Q: What is the target?

A: A DUF1127 domain-containing protein from Harenicola maris, possibly just one domain of it. The binder is a nanobody, numbered sequentially along its chain.

Target: MANAFALDRIAPGYTDKFQRAFARYQANRELKKAYRATLNELQELSNRELSDLGMHRSNLRSIAYQAVYHAG

Starting nanobody: QVQLVESGGGLVQAGGSLRLSCAASERTVGIPFMGWFRQAPGKEREFVAAILLILGTTDYADSVKGRFTISRDNNKNTISLQMNSLKPEDTAVYYCAARNSYRGRRGLERYDHWGQGTQVTVSS

Co-folded model of the target and the binder:
Amino acid sequence: MANAFALDRIAPGYTDKFQRAFARYQANRELKKAYRATLNELQELSNRELSDLGMHRSNLRSIAYQAVYHAG
Amino acid sequence: QVQLVESGGGLVQAGGSLRLSCAASERTVGIPFMGWFRQAPGKEREFVAAILLILGTTDYADSVKGRFTISRDNNKNTISLQMNSLKPEDTAVYYCAARNSYRGRRGLERYDHWGQGTQVTVSS
Repeated sequence: MANAFALDRIAPGYTDKFQRAFARYQANRELKKAYRATLNELQELSNRELSDLGMHRSNLRSIAYQAVYHAG
Repeated sequence: QVQLVESGGGLVQAGGSLRLSCAASERTVGIPFMGWFRQAPGKEREFVAAILLILGTTDYADSVKGRFTISRDNNKNTISLQMNSLKPEDTAVYYCAARNSYRGRRGLERYDHWGQGTQVTVSS
């Protein structure tokens, strides 16, 4: 990534396109990190802890996905 | 980092009601819990209420059960605390808080992000 561009010499229209695509890529990457972190944490909870939250071990992937990709 | 801003505090007569709101920054993605704590003069900060954001499950301190209701605004990163049947003992600074972990219960040490607080004063 870092060695792909000499940005000071690229026409503004191409720079804008790249910046938007990179921002979308970064946003998607951050969501994947958040999903993995959320899922890992939920998987570390005991069955009792999950039950107290209204969760089941079989639903953790769905819950983590909803918590991250469908939040607000 | 998430930023929390409380509003809705004020002066109210005993038996009255107030609604507190807490607006979170755009970073509520993946936050498990938001909630309310309060601190009266000369006392330690104490748990009031919390909501599990993904499922809406609520938890309340015994002293406020049946009188206070925590809720989430689904179209915004906002939680609210509806406080009914207010008593002079409810007088305190109310703090909004957010917790980045699903593990644990009410302990204030579990909450990573705090607002600046809003004063609620209940007169006799």

Q: Where is the site?

A: On a patch of helices and connecting loops that mixes hydrophobic and acidic side chains. All structures and binding effects described here are model predictions, not laboratory measurements.

Q: What do the mutations L52→W, L55→N and R105→K do to the starting design, our first reference?

A: The variant is predicted to bind much more weakly. In the reference, CDR2's L52 and L55 rest against target L53 and M55, and CDR3's R105 forms a salt bridge with target D52. The variant has no reliable placement, and blame cannot be divided among the mutations.

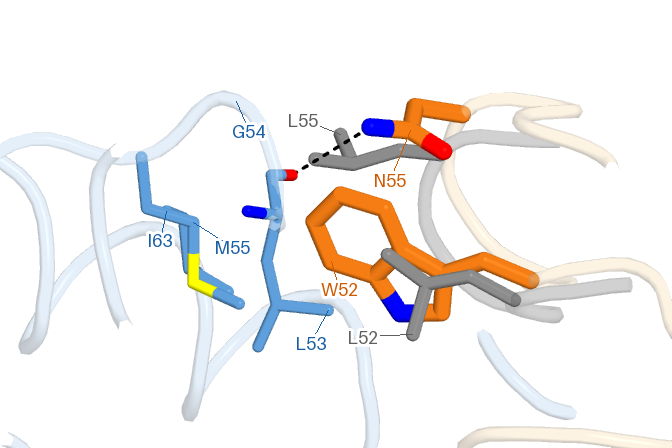
L52→W and L55→N near target L53 and M55, with old side chains gray, new ones orange and target residues blue. Only one of the repeated predictions is pictured each time, with dashes for its possible hydrogen bonds; the discussion ignores those that don't recur across predictions.

Q: And L52→R with Y102→W?

A: Much weaker binding is predicted, with no convincing pose. CDR3's Y102 normally nestles among target T38, E41, L42, L53 and M55, its backbone hydrogen-bonding to E41. Tryptophan may crowd that spot, or arginine may suit hydrophobic target L53 poorly.

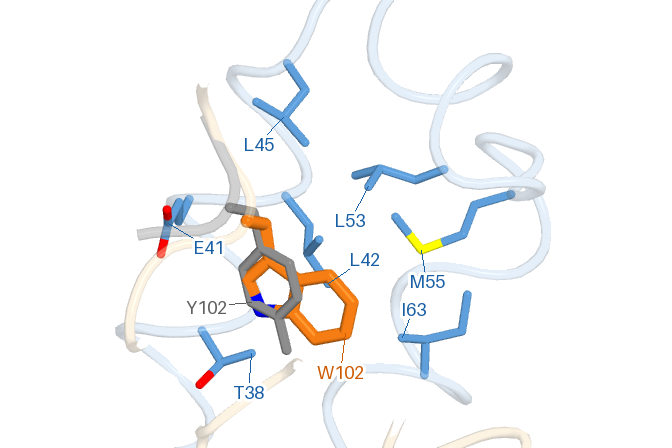
Y102→W among target T38, E41, L42, L53 and M55.

Q: What about N100→E in CDR3?

A: Predicted binding is about the same. Both side chains only graze target E41, which may be why the added charge matters little. The mutation is not kept.

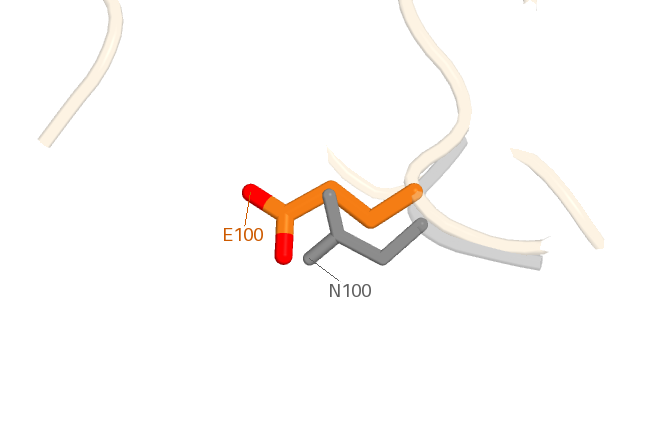
N100→E, with no target residue near enough to draw.

Q: How do L55→R and T57→D fare in CDR2?

A: Together they are predicted to bind more weakly. Two charges replace residues that lie against target M55 and brush target L53. Those hydrophobic neighbors may disfavor charge, but the new pose is too uncertain to tell.

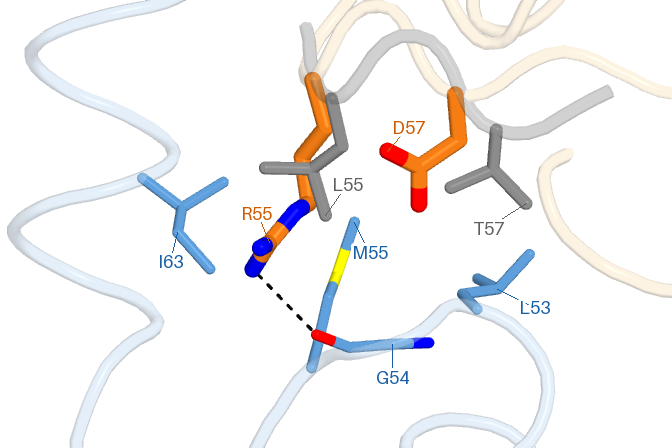
L55→R and T57→D near target L53, G54 and M55.

Q: Does R110→K in CDR3 matter?

A: Predicted binding hardly changes. Neither residue makes lasting contact with the target, and the charge is preserved. The reference stays.

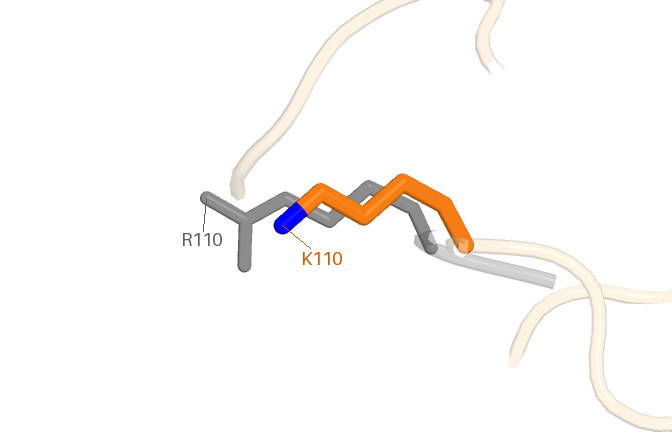
R110→K, with no target residue within drawing range.

Q: What happens with S101→N and Y102→Q?

A: This pair is predicted to bind far more weakly. Binder S101 hydrogen-bonds to target E41 in the reference, while Y102 supplies a broad aromatic surface. Either loss could explain why the variant finds no dependable position.

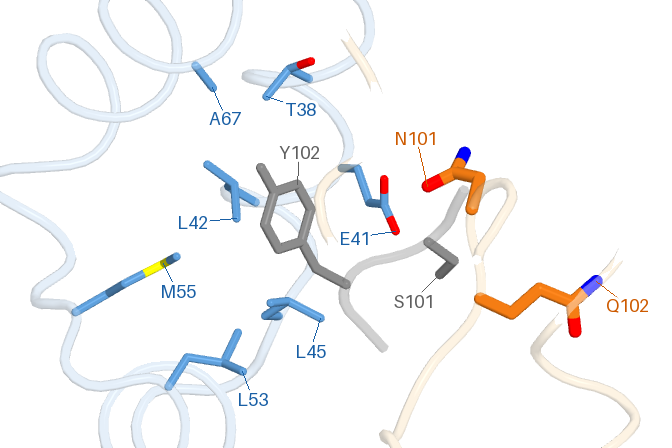
S101→N and Y102→Q, laid onto the earlier pose near target T38, E41 and L42.

Q: And Y102→R, R103→N and R105→T together?

A: Predicted binding is much weaker, and the pose unresolved. Binder R103 ordinarily lies along target L45, hydrogen-bonds to the E44 backbone and pairs with E49. This round removes that arginine, the ring at 102 and the salt bridge to target D52 at once, so their separate costs are unknown.

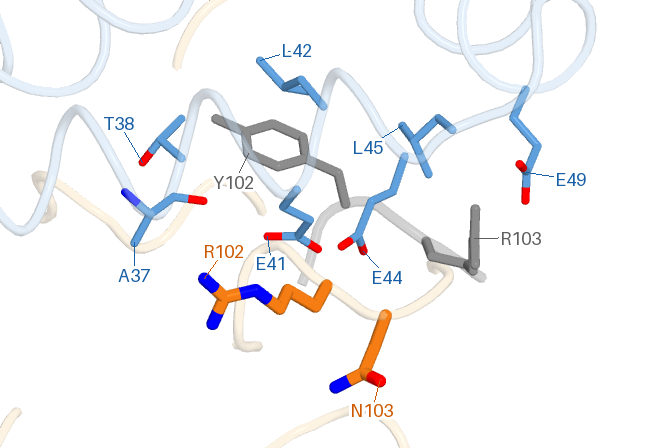
Y102→R and R103→N, overlaid on the earlier pose by target E41, E44, L45 and E49.

Q: What does L55→D do alone?

A: It is predicted to bind more weakly. Leucine's contact with target M55 gives way to an uncertain pose. A carboxylate may be unwelcome beside methionine on an already acidic surface.

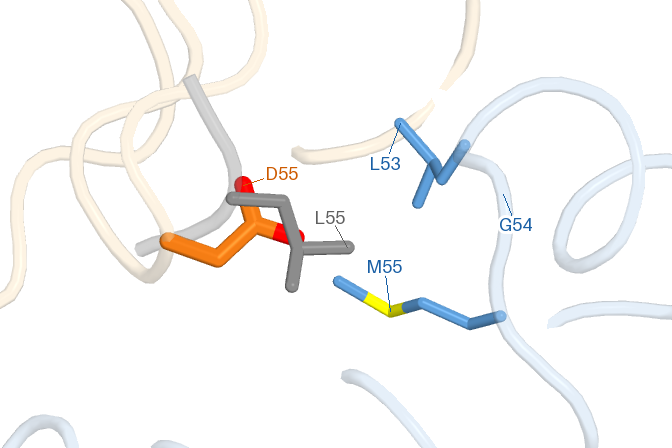
L55→D beside target L53, G54 and M55.

Q: How about V29→I with T57→V?

A: The design is predicted to bind more tightly and becomes the reference. In CDR1, I29 keeps valine's contact with target V68. Binder V57 skims target D52 as well as L53. Both mutations add hydrophobic surface, which may help, though neither is tested alone.

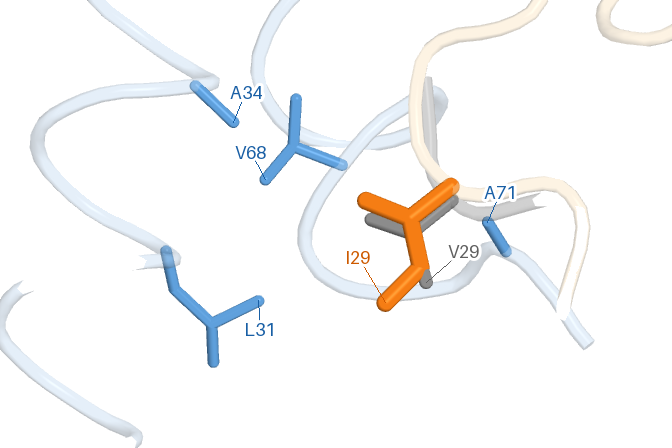
V29→I near target L31, A34 and V68.

Q: What comes of I54→L, L55→Y and V57→A?

A: Weaker binding is predicted. CDR2's I54 sits against target I63, Q66 and A67, whereas leucine misses A67. Binder Y55 still meets target M55, but A57 loses its light contacts. A new backbone hydrogen bond from binder R103 to target E41 apparently does not offset the poorer CDR2 fit.

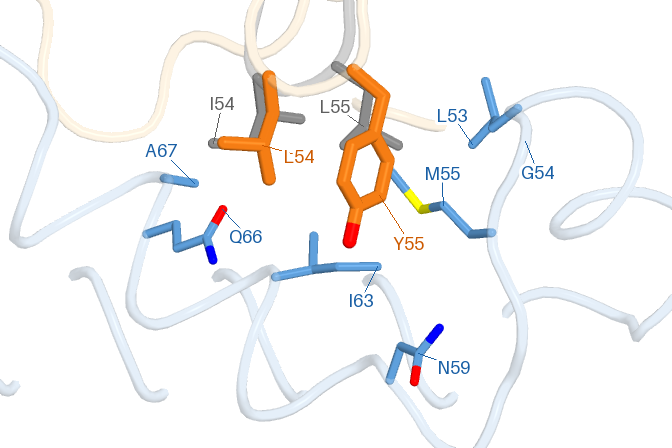
I54→L and L55→Y near target M55, I63, Q66 and A67.

Q: And Y102→F?

A: It is predicted to bind more weakly. Phenylalanine keeps the same target neighbors and the backbone hydrogen bond to E41, so the contacts do not explain the drop. By inference, tyrosine's hydroxyl contributes something.

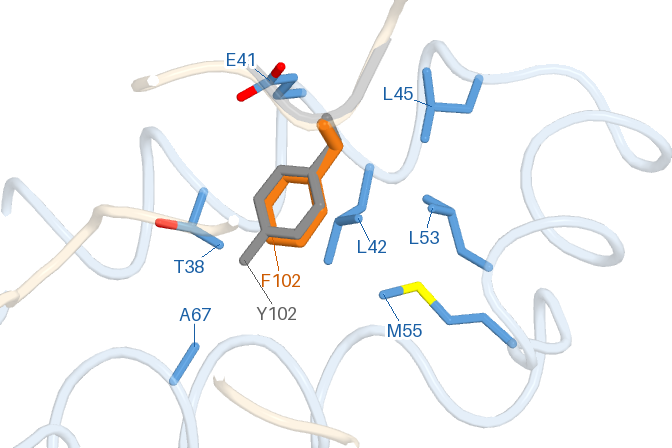
Y102→F among target T38, E41, L42, L53 and M55.

Q: What does I29→Y change?

A: Predicted binding stays roughly level. The ring leaves target V68 for L31 and A34, and binder G30 regains a backbone hydrogen bond with target A67 seen in the starting design. The exchange seems even, and I29 stays.

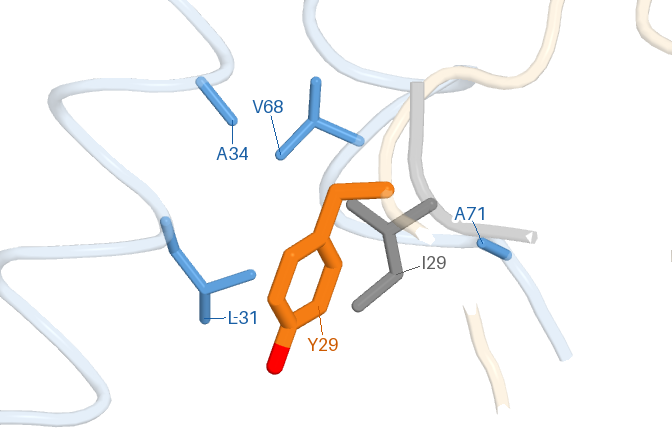
I29→Y near target L31, A34 and V68.

Q: What about L55→I, Y102→D and R105→I?

A: The variant is predicted to bind much more weakly and cannot be placed with confidence. Binder R105 has no persistent contact in this reference, and isoleucine resembles the leucine beside target M55. Aspartate replacing the ring near target E41 is a plausible cause, though not isolated.

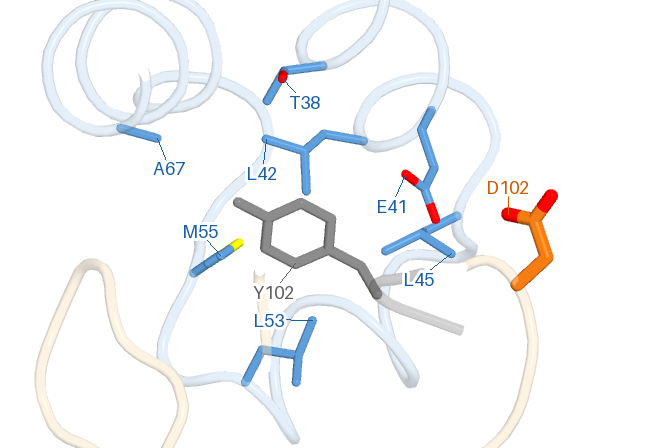
Y102→D, superimposed on the earlier pose near target E41, L42 and L53.

Q: How does I54→V fare?

A: It is predicted to bind more tightly and is carried forward. Valine retains target I63, Q66 and A67, so the contacts show no obvious reason. Perhaps a compact, beta-branched side chain fits this helix face best, consistent with leucine missing A67.

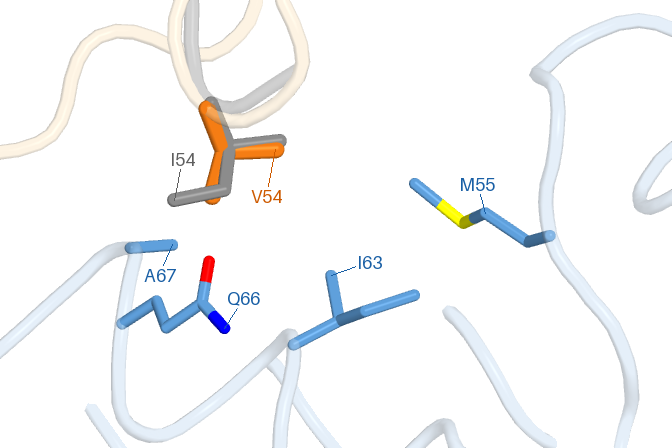
I54→V against target I63, Q66 and A67.

Q: And L55→S, S101→Y and Y102→R?

A: Far weaker binding is predicted, without a trustworthy pose. The residues meeting target M55, E41 and the surrounding hydrophobic patch all change. A tyrosine at 101 evidently does not rescue this combination.

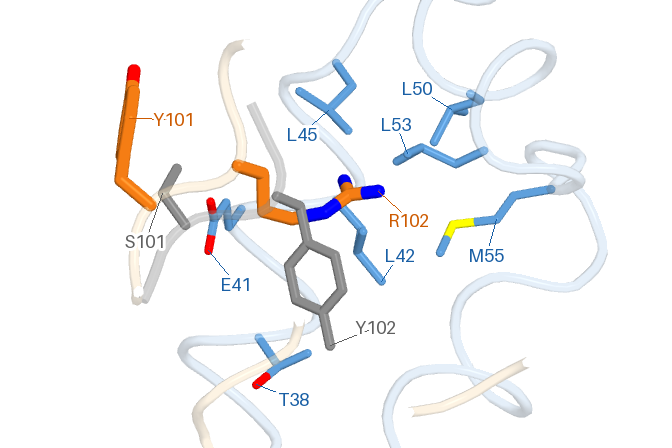
S101→Y and Y102→R, placed on the earlier pose near target E41, L42 and L53.

Q: What do F33→Y, L52→Y and S101→K do?

A: They are predicted to bind much more weakly, leaving the pose unsettled. CDR1's F33 and CDR2's L52 both press against target L53, where larger, more polar replacements may not fit. Lysine may also fail to reproduce serine's hydrogen bond to target E41, despite the opposite charges.

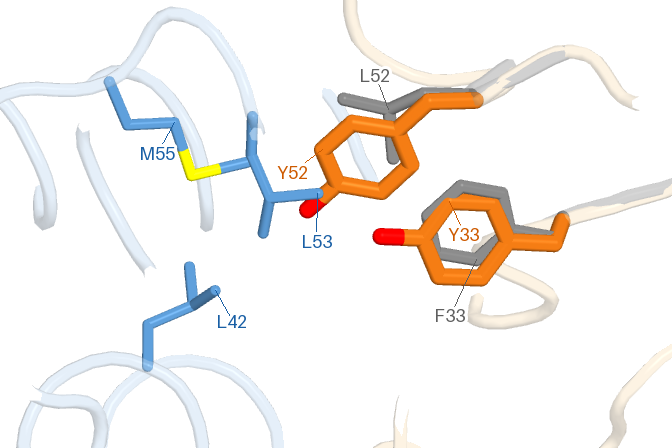
F33→Y and L52→Y near target L42, L53 and M55.

Q: What about L55→N, N100→E and L108→P?

A: This design is predicted to bind more tightly and becomes the reference. Binder N55 trades contact with target M55 for a hydrogen bond to the target L53 backbone. E100 still only grazes target E41, and CDR3's P108, like the leucine, makes no regular contact. Elsewhere, binder R27 and framework N77 now touch target G72, while framework N75 forms a backbone hydrogen bond with it.

No single mutation can take the credit. Still, L55→N also appears in the first round, which suggests that its companions there, or the earlier background, account for that predicted loss.

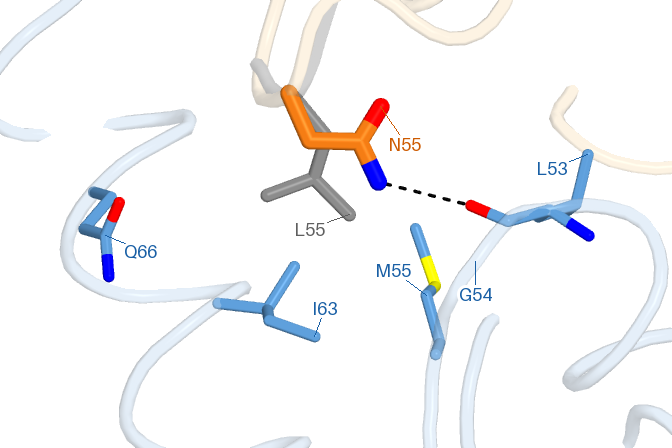
L55→N near target L53, G54 and M55.

Q: Which design is best overall?

A: This last one, carrying V29→I, I54→V, L55→N, T57→V, N100→E and L108→P. It is predicted to bind far more tightly than the start, with a confidently modelled interface.

Final nanobody: QVQLVESGGGLVQAGGSLRLSCAASERTIGIPFMGWFRQAPGKEREFVAAILLVNGVTDYADSVKGRFTISRDNNKNTISLQMNSLKPEDTAVYYCAARESYRGRRGPERYDHWGQGTQVTVSS

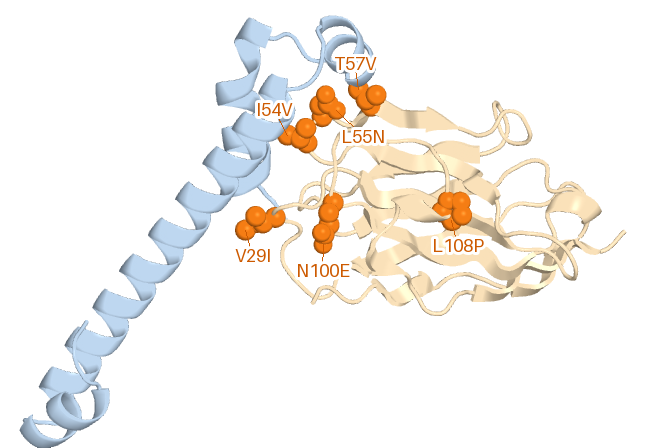
The whole final complex, with the target pale blue, the binder pale orange and side chains differing from the start as orange spheres.

Q: What does this target want from a binder?

A: The predictions favor tyrosine at binder position 102, set among target T38, E41, L42, L53 and M55; even phenylalanine falls short. Flanking it, S101 hydrogen-bonds to target E41 and R103 pairs with target E49, although neither is varied alone.

They also favor hydrophobic F33, L52 and V57 around target L53, and a compact valine at 54 against target I63, Q66 and A67. Position 55 accommodates leucine or, in the final combination, a neutral asparagine that bonds to the target backbone. Binder R27, N75 and N77 extend the interface to target G72, while 29, 100 and 110 tolerate the substitutions tried.

The predictions argue against replacing Y102 or putting aspartate at 55 and, less certainly because those mutations come in groups, against arginine at 55 or bulkier and charged residues around target L53.